# Nanobody variants against a RelE family toxin

The target is a type II toxin-antitoxin system RelE family toxin from Roseobacteraceae.

Target sequence: MKFEILFRSAAMKQFQALSKTDQRLVAAKIDKLGEDASPAGSKKLKGHDSLWRIRSGSLRVVYLQPDSEGRIFILKIGNRGRIYRNL

Starting nanobody, numbered sequentially: EVQLLESGGGLVQAGDSLRLSCAASGRTSGILNMGWFRQAPGKEREFVAAIHLLLGDTYYADSVKGRFTISRDNAKNTVYLQMNSLKPEDTAIYYCAAASSFSTHLEGLKERYLYWGQGTQVTVSS

The two are predicted to dock like this:
Amino acid sequence: MKFEILFRSAAMKQFQALSKTDQRLVAAKIDKLGEDASPAGSKKLKGHDSLWRIRSGSLRVVYLQPDSEGRIFILKIGNRGRIYRNL
Amino acid sequence: EVQLLESGGGLVQAGDSLRLSCAASGRTSGILNMGWFRQAPGKEREFVAAIHLLLGDTYYADSVKGRFTISRDNAKNTVYLQMNSLKPEDTAIYYCAAASSFSTHLEGLKERYLYWGQGTQVTVSS
Repeated sequence: MKFEILFRSAAMKQFQALSKTDQRLVAAKIDKLGEDASPAGSKKLKGHDSLWRIRSGSLRVVYLQPDSEGRIFILKIGNRGRIYRNL
Repeated sequence: EVQLLESGGGLVQAGDSLRLSCAASGRTSGILNMGWFRQAPGKEREFVAAIHLLLGDTYYADSVKGRFTISRDNAKNTVYLQMNSLKPEDTAIYYCAAASSFSTHLEGLKERYLYWGQGTQVTVSS
């Protein structure tokens, strides 16, 4: 894999609160970031230099593009209507 | 900082069973993968088994598949390796390892494991 994927504490809690089905679907999307940090359907968040998101159904995963050490930090996981608050 | 403490090693006869434990302490909230590696004298450290702590998926080296089972106790921050039908070729120092990476493809990539225990000796006599 090209990039190491790390969770920030908020994303960890949000992931653990998902149903088992949603955890599997989201995990598959997150794993693909390890090969491609800007996969098809990803989107850069306006007003933020390195902040991007991917989708899994109604859920969004907000993450940073890789740092100089090749690490992708997963910041938030949640429904689209509320996930962009406090960015 | 994460500390890993193995226990349960010993001397057994071929065909016996043994259970290893690895207790994690310290800043464990960021640990997403734990596993076991082993090193026999004169050989490189090799992958044995791993478990993804969020998804529960388990992974095994071909040489132990069907005989060894990795499991976890989330309440105790502890991972176990149940070793059944032990063979003399299983003789090695067994090391617990932990990683912060979320990846589900981490099993054989020992360089991705940041934390290591001191090891526990397993000796299987014929």

Nothing here is measured; every structure and outcome is a prediction.

## 1. Asn33→His/Phe102→Leu/His105→Gly

In the starting baseline, CDR3's Phe102 packs against target Ile5, Phe7, Phe15, Ala27, Ile30 and Asp31 and pairs backbones with Ile5. Binder Asn33 and His105 make no steady contact. What would you expect from these replacements?

Expect much weaker binding, with no reliable pose. Losing the ring from a hydrophobic pocket is a plausible cause, though the replacements cannot be separated.

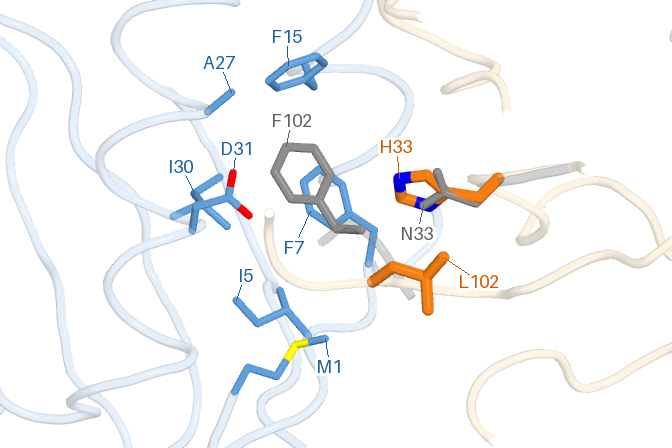
Phe102→Leu/Asn33→His laid onto the earlier pose near target Phe7, Phe15 and Ile30, with old side chains gray, new ones orange and target residues blue. The close-ups each come from a single predicted structure, whose polar contacts are dashed; a bond that most other predictions lack is treated as absent in the text.

## 2. Ser103→Gly

Binder Ser103 rests against target Met1. Does glycine here favour or disfavour binding?

It strongly disfavours predicted binding, and no convincing pose emerges. Glycine may loosen CDR3 in this setting.

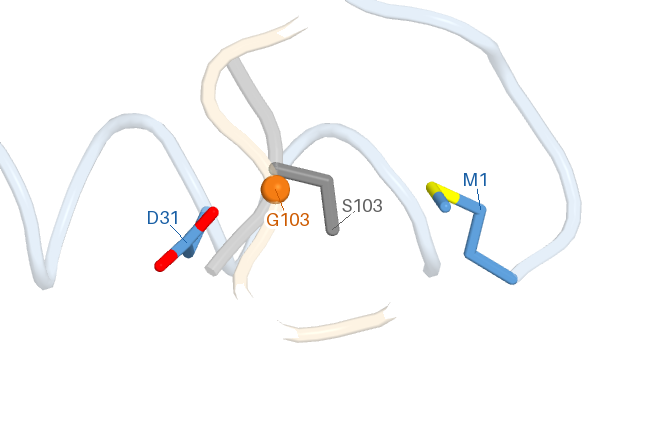
Ser103→Gly laid onto the earlier pose, with target Met1 and Asp31.

## 3. Ser100→Arg

CDR3's Ser100 only grazes target Ile5 and Leu6. Is arginine bad news for binding?

No, predicted binding rises, and this variant becomes the baseline. Arginine merely grazes the same residues, so the contacts leave the gain unexplained.

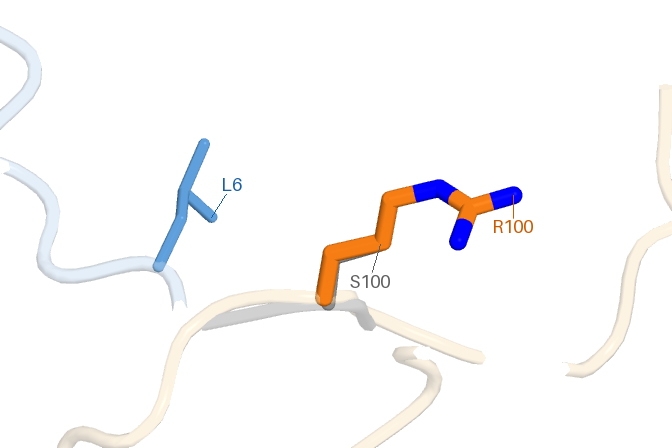
Ser100→Arg beside target Leu6.

## 4. Leu32→Tyr/Leu54→Ile/Ser103→Gly

CDR1's Leu32 touches target Phe7 and Met12. CDR2's Leu54 touches both, plus Phe15 and Gln16, while binder Ser103 meets target Met1. True or false: this variant binds less well than the baseline?

False; it is predicted to bind better, and all three replacements carry forward. In a shifted pose, Tyr32 packs against target Ile5 and Phe7 and hydrogen-bonds to Ile5's backbone. Ile54 covers target Met12 and Phe15, and Gly103's backbone bonds to target Asp31.

Binder Arg27 and Arg100 now engage target Glu4, while binder Leu55 moves its backbone hydrogen bond from target Arg24 to Lys20. No single replacement can claim the gain, but glycine's effect evidently depends on context.

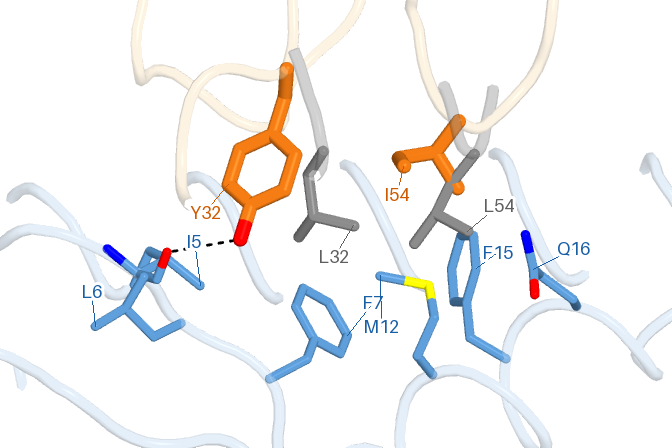
Leu54→Ile/Leu32→Tyr with target Ile5, Phe7, Met12 and Phe15.

## 5. Tyr32→Thr

Binder Tyr32 lies against target Ile5 and Phe7, bonding to Ile5's backbone. Before threonine goes on an order sheet, would it hurt binding?

Yes, predicted binding suffers badly. Thr32 only brushes target Met12, the pose shifts, and binder Arg27 loses its salt bridge to target Glu4. Threonine keeps a hydroxyl but probably lacks the reach to hold this strand.

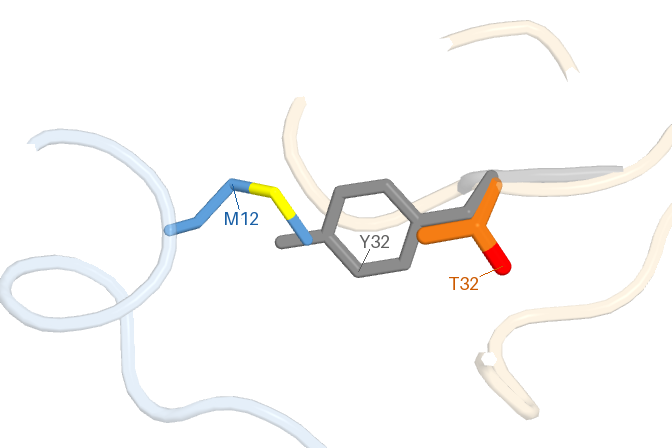
Tyr32→Thr near target Met12, with the old binder laid onto the new pose.

## 6. Phe102→Tyr

Binder Phe102 now nestles among target Phe7, Phe15, Ala27 and Ile30, its backbone bonded to Asp31. What would you expect from tyrosine?

Expect far weaker binding and no dependable pose. The pocket probably lacks room or a polar partner for the added hydroxyl.

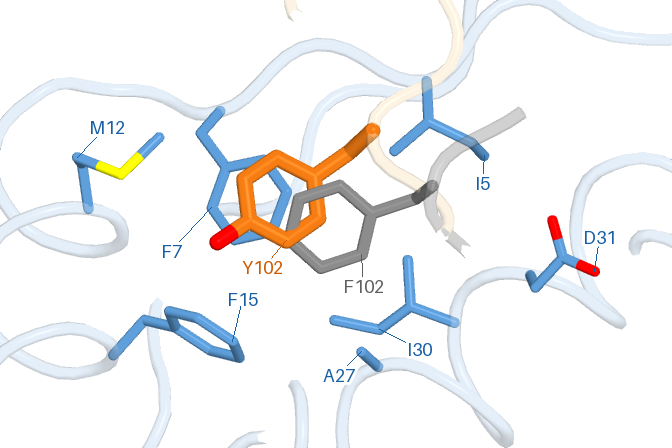
Phe102→Tyr with target Phe7, Phe15, Ala27 and Ile30.

## 7. Phe102→Arg

The same binder ring occupies that pocket beside target Asp31. Does arginine favour or disfavour binding?

It heavily disfavours predicted binding, again leaving the pose unresolved. Burying a charge likely costs more than the nearby acid could repay.

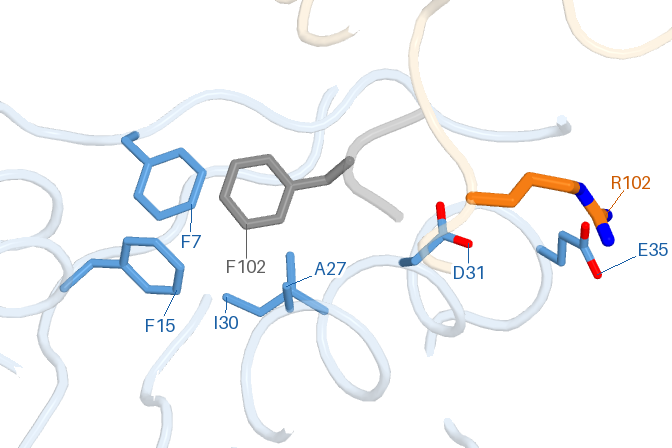
Phe102→Arg laid onto the earlier pose, with target Phe7, Phe15, Asp31 and Glu35.

## 8. Tyr32→Trp/Asp57→Gly/Phe102→Met

Binder Tyr32 holds target Ile5 and Phe7, CDR2's Asp57 forms a salt bridge with target Arg24, and binder Phe102 fills the pocket. Is this combination bad news?

Yes, predicted binding falls, so the baseline stands. In a different pose, Trp32 packs against target Phe7, Met12 and Phe15 without bonding to Ile5. Gly57 makes no lasting contact, and Met102 occupies the pocket but misses target Phe15. Any of these losses could contribute.

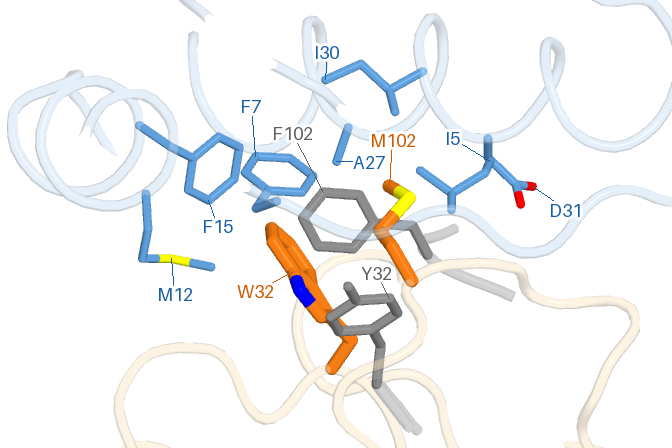
Phe102→Met/Tyr32→Trp with target Ile5, Phe7, Met12 and Phe15.

## 9. Ile54→Leu/Phe102→Glu/Gly103→Ile

Binder Ile54 covers target Met12 and Phe15, while binder Phe102 fills the pocket and, like Gly103, bonds to target Asp31. True or false: this variant binds less well?

True, it is predicted to bind far less well. Leu54 adds contacts with target Phe7 and Gln16, and Ile103 takes over the pocket. Glu102 sits near target Asp31, where repulsion between the acids may outweigh the new packing.

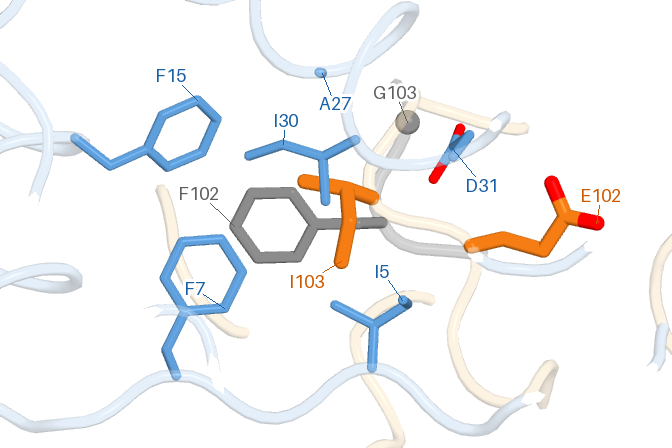
Gly103→Ile/Phe102→Glu near target Phe7, Phe15 and Asp31, with the old binder laid onto the new pose.

## 10. Ser101→Gly

CDR3's Ser101 makes only glancing contact with target Met1 and Asp31. Would glycine hurt binding?

Yes, predicted binding suffers. Gly101 has no stable contact, but so little is lost that added flexibility beside binder Phe102 may be the better explanation.

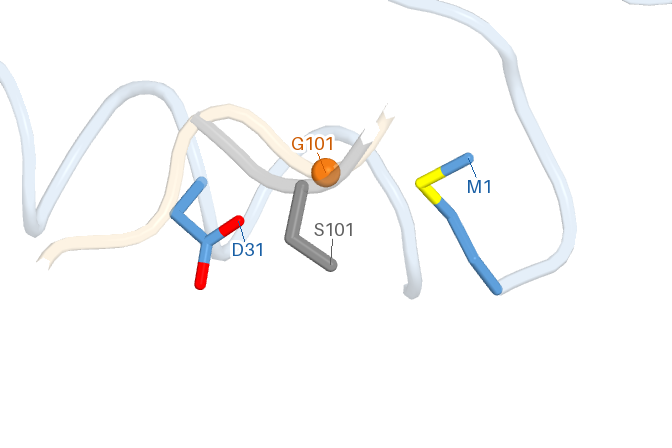
Ser101→Gly with target Met1 and Asp31.

## 11. Asp57→Leu/Arg100→Lys/Phe102→Met

Binder Asp57 pairs with target Arg24. Binder Arg100 packs against target Met1 and Glu4, forming a salt bridge with the latter, and binder Phe102 fills the pocket. What would you expect here?

Expect much weaker binding. Lys100 keeps the salt bridge without the packing, Leu57 abandons target Arg24, and Met102 misses target Ile30. Binder Leu55 also loses its bond to target Lys20. New CDR2 contacts with target Gln16 apparently cannot compensate.

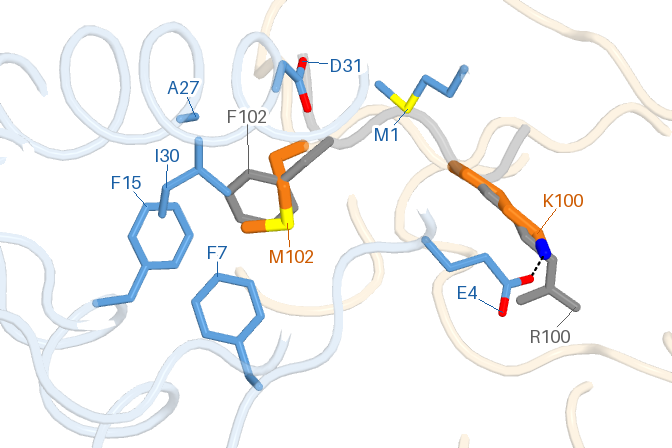
Phe102→Met/Arg100→Lys with target Glu4, Phe7, Phe15 and Ile30.

## 12. Leu55→Phe

CDR2's Leu55 packs against target Phe15 and Gln23, its backbone bonded to Lys20. Does phenylalanine favour or disfavour binding?

It sharply disfavours predicted binding. The ring additionally reaches target Arg24 and Ala27, but the Lys20 bond disappears. Its bulk may push the loop out of position.

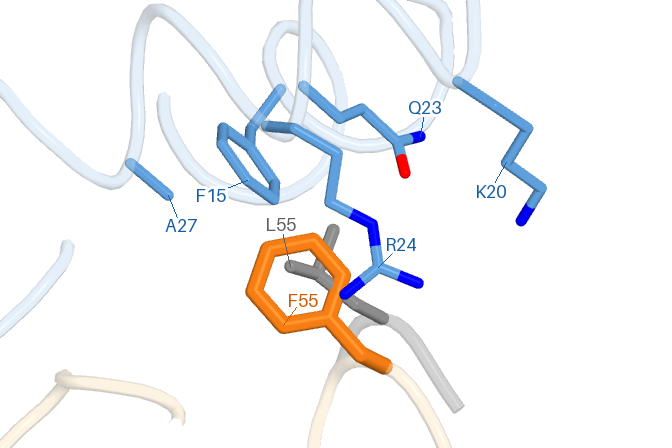
Leu55→Phe with target Phe15, Lys20, Gln23, Arg24 and Ala27.

## 13. Ile54→Phe

Binder Ile54 rests on helical target residues Met12 and Phe15. Is phenylalanine bad news?

Yes, predicted binding drops steeply. Phe54 keeps both contacts and adds target Phe7, so contacts alone do not explain the drop. The ring may be too bulky where leucine and isoleucine fit.

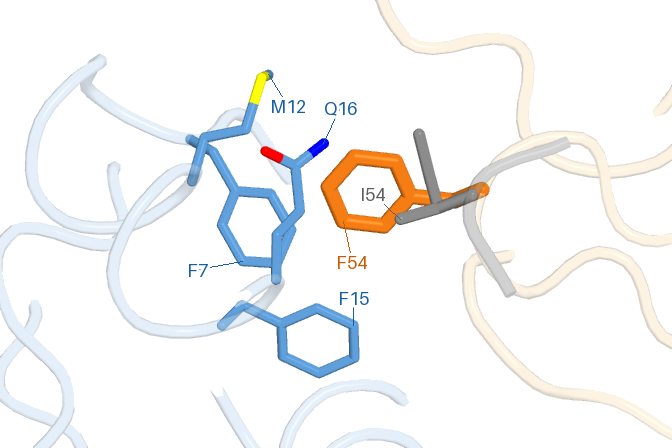
Ile54→Phe with target Phe7, Met12, Phe15 and Gln16.

## 14. Leu55→Ile

Binder Leu55 touches target Phe15 and Gln23 and bonds to Lys20. True or false: isoleucine binds less well than the baseline?

False; predicted binding improves, making this the new baseline. The contacts are unchanged and offer no explanation, though branching nearer the backbone may steady the loop.

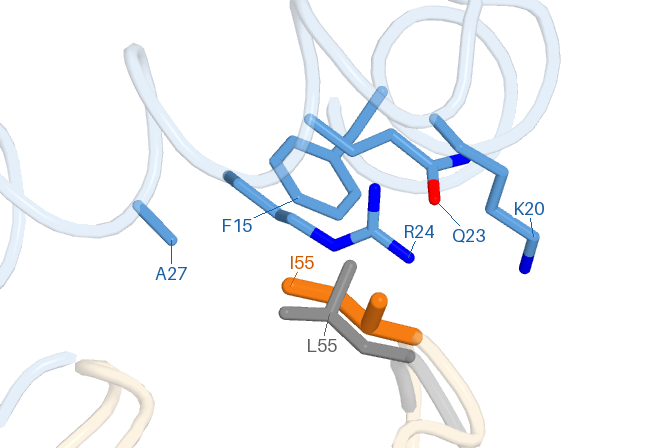
Leu55→Ile with target Phe15, Lys20 and Gln23.

## 15. Gly30→Ala/Tyr32→Leu/Gly103→Arg

CDR1's Gly30 skims target Glu4, Ile5 and Leu6. Binder Tyr32 holds target Ile5 and Phe7, and binder Gly103 bonds to target Asp31. Would these replacements hurt binding?

Yes, predicted binding suffers greatly. Arg103 gains salt bridges to target Asp31 and Glu35, but Ala30 loses contact and Leu32 touches only target Met12. As the pose shifts, binder Arg27 releases target Glu4, and binder Ile55 releases target Phe15 and Lys20. The new charge pairs seem not to offset these losses.

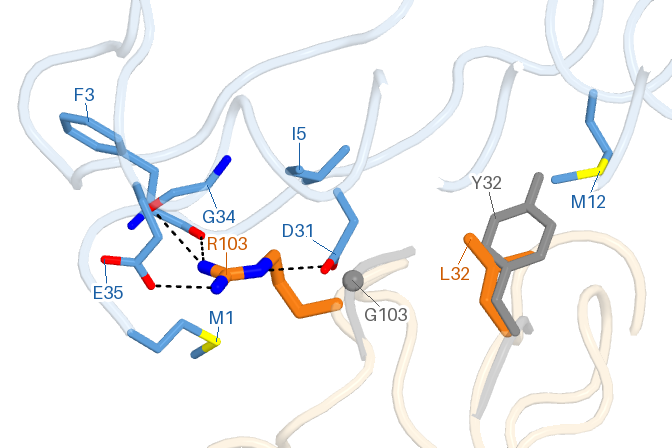
Gly103→Arg/Tyr32→Leu near target Met12, Asp31 and Glu35, with the old binder laid onto the new pose.

## 16. Ser29→Pro/Gly30→Asp/Arg100→Ser

Binder Ser29 and Gly30 lightly touch the target strand around Glu4 and Leu6, and binder Arg100 forms a salt bridge with Glu4. What would you expect from this variant?

Expect weaker binding. Pro29 makes no steady contact, Ser100 only brushes target Met1, and Asp30 approaches target Glu4. Trading attraction for repulsion there is a likely, though not isolated, cause.

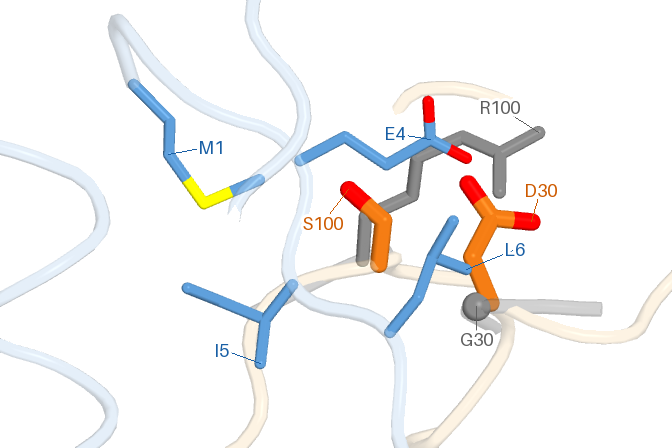
Gly30→Asp/Arg100→Ser with target Met1, Glu4, Ile5 and Leu6.

## What this target wants

The best design is variant 14, carrying Leu32→Tyr/Leu54→Ile/Leu55→Ile/Ser100→Arg/Ser103→Gly. Its interface is modelled with confidence, and its predicted binding far exceeds the starting nanobody's.

Final sequence: EVQLLESGGGLVQAGDSLRLSCAASGRTSGIYNMGWFRQAPGKEREFVAAIHLIIGDTYYADSVKGRFTISRDNAKNTVYLQMNSLKPEDTAIYYCAAARSFGTHLEGLKERYLYWGQGTQVTVSS

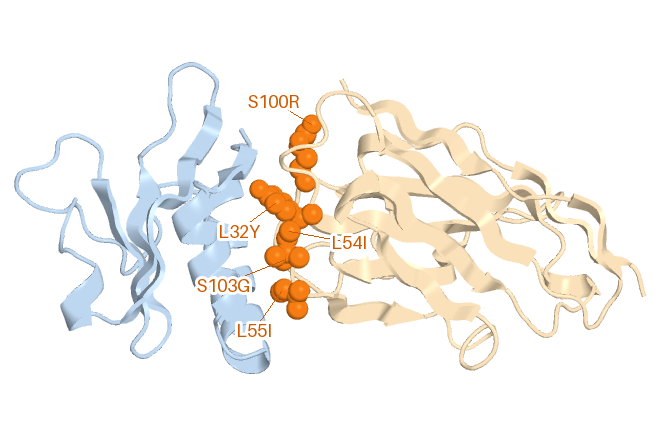
The final complex, with the target pale blue, the binder pale orange and side chains that differ from the start as orange spheres.

The predictions favour phenylalanine at binder position 102, in the pocket of target Phe7, Phe15, Ala27 and Ile30, and tyrosine at 32, against target Ile5 and Phe7. Binder positions 54 and 55 suit branched aliphatic side chains, best modelled as isoleucines, around target Phe15. Complementary charges flank this core: binder Arg27 and Arg100 meet target Glu4, and binder Asp57 meets target Arg24. Serine is preferred to glycine at binder position 101, while Gly103 appears useful only in the shifted pose.

The predictions discourage polar or charged groups at 102, a short side chain at 32, rings at 54 or 55 and, more tentatively, acids near target Glu4 or Asp31. Extra contacts alone do not ensure better predicted binding.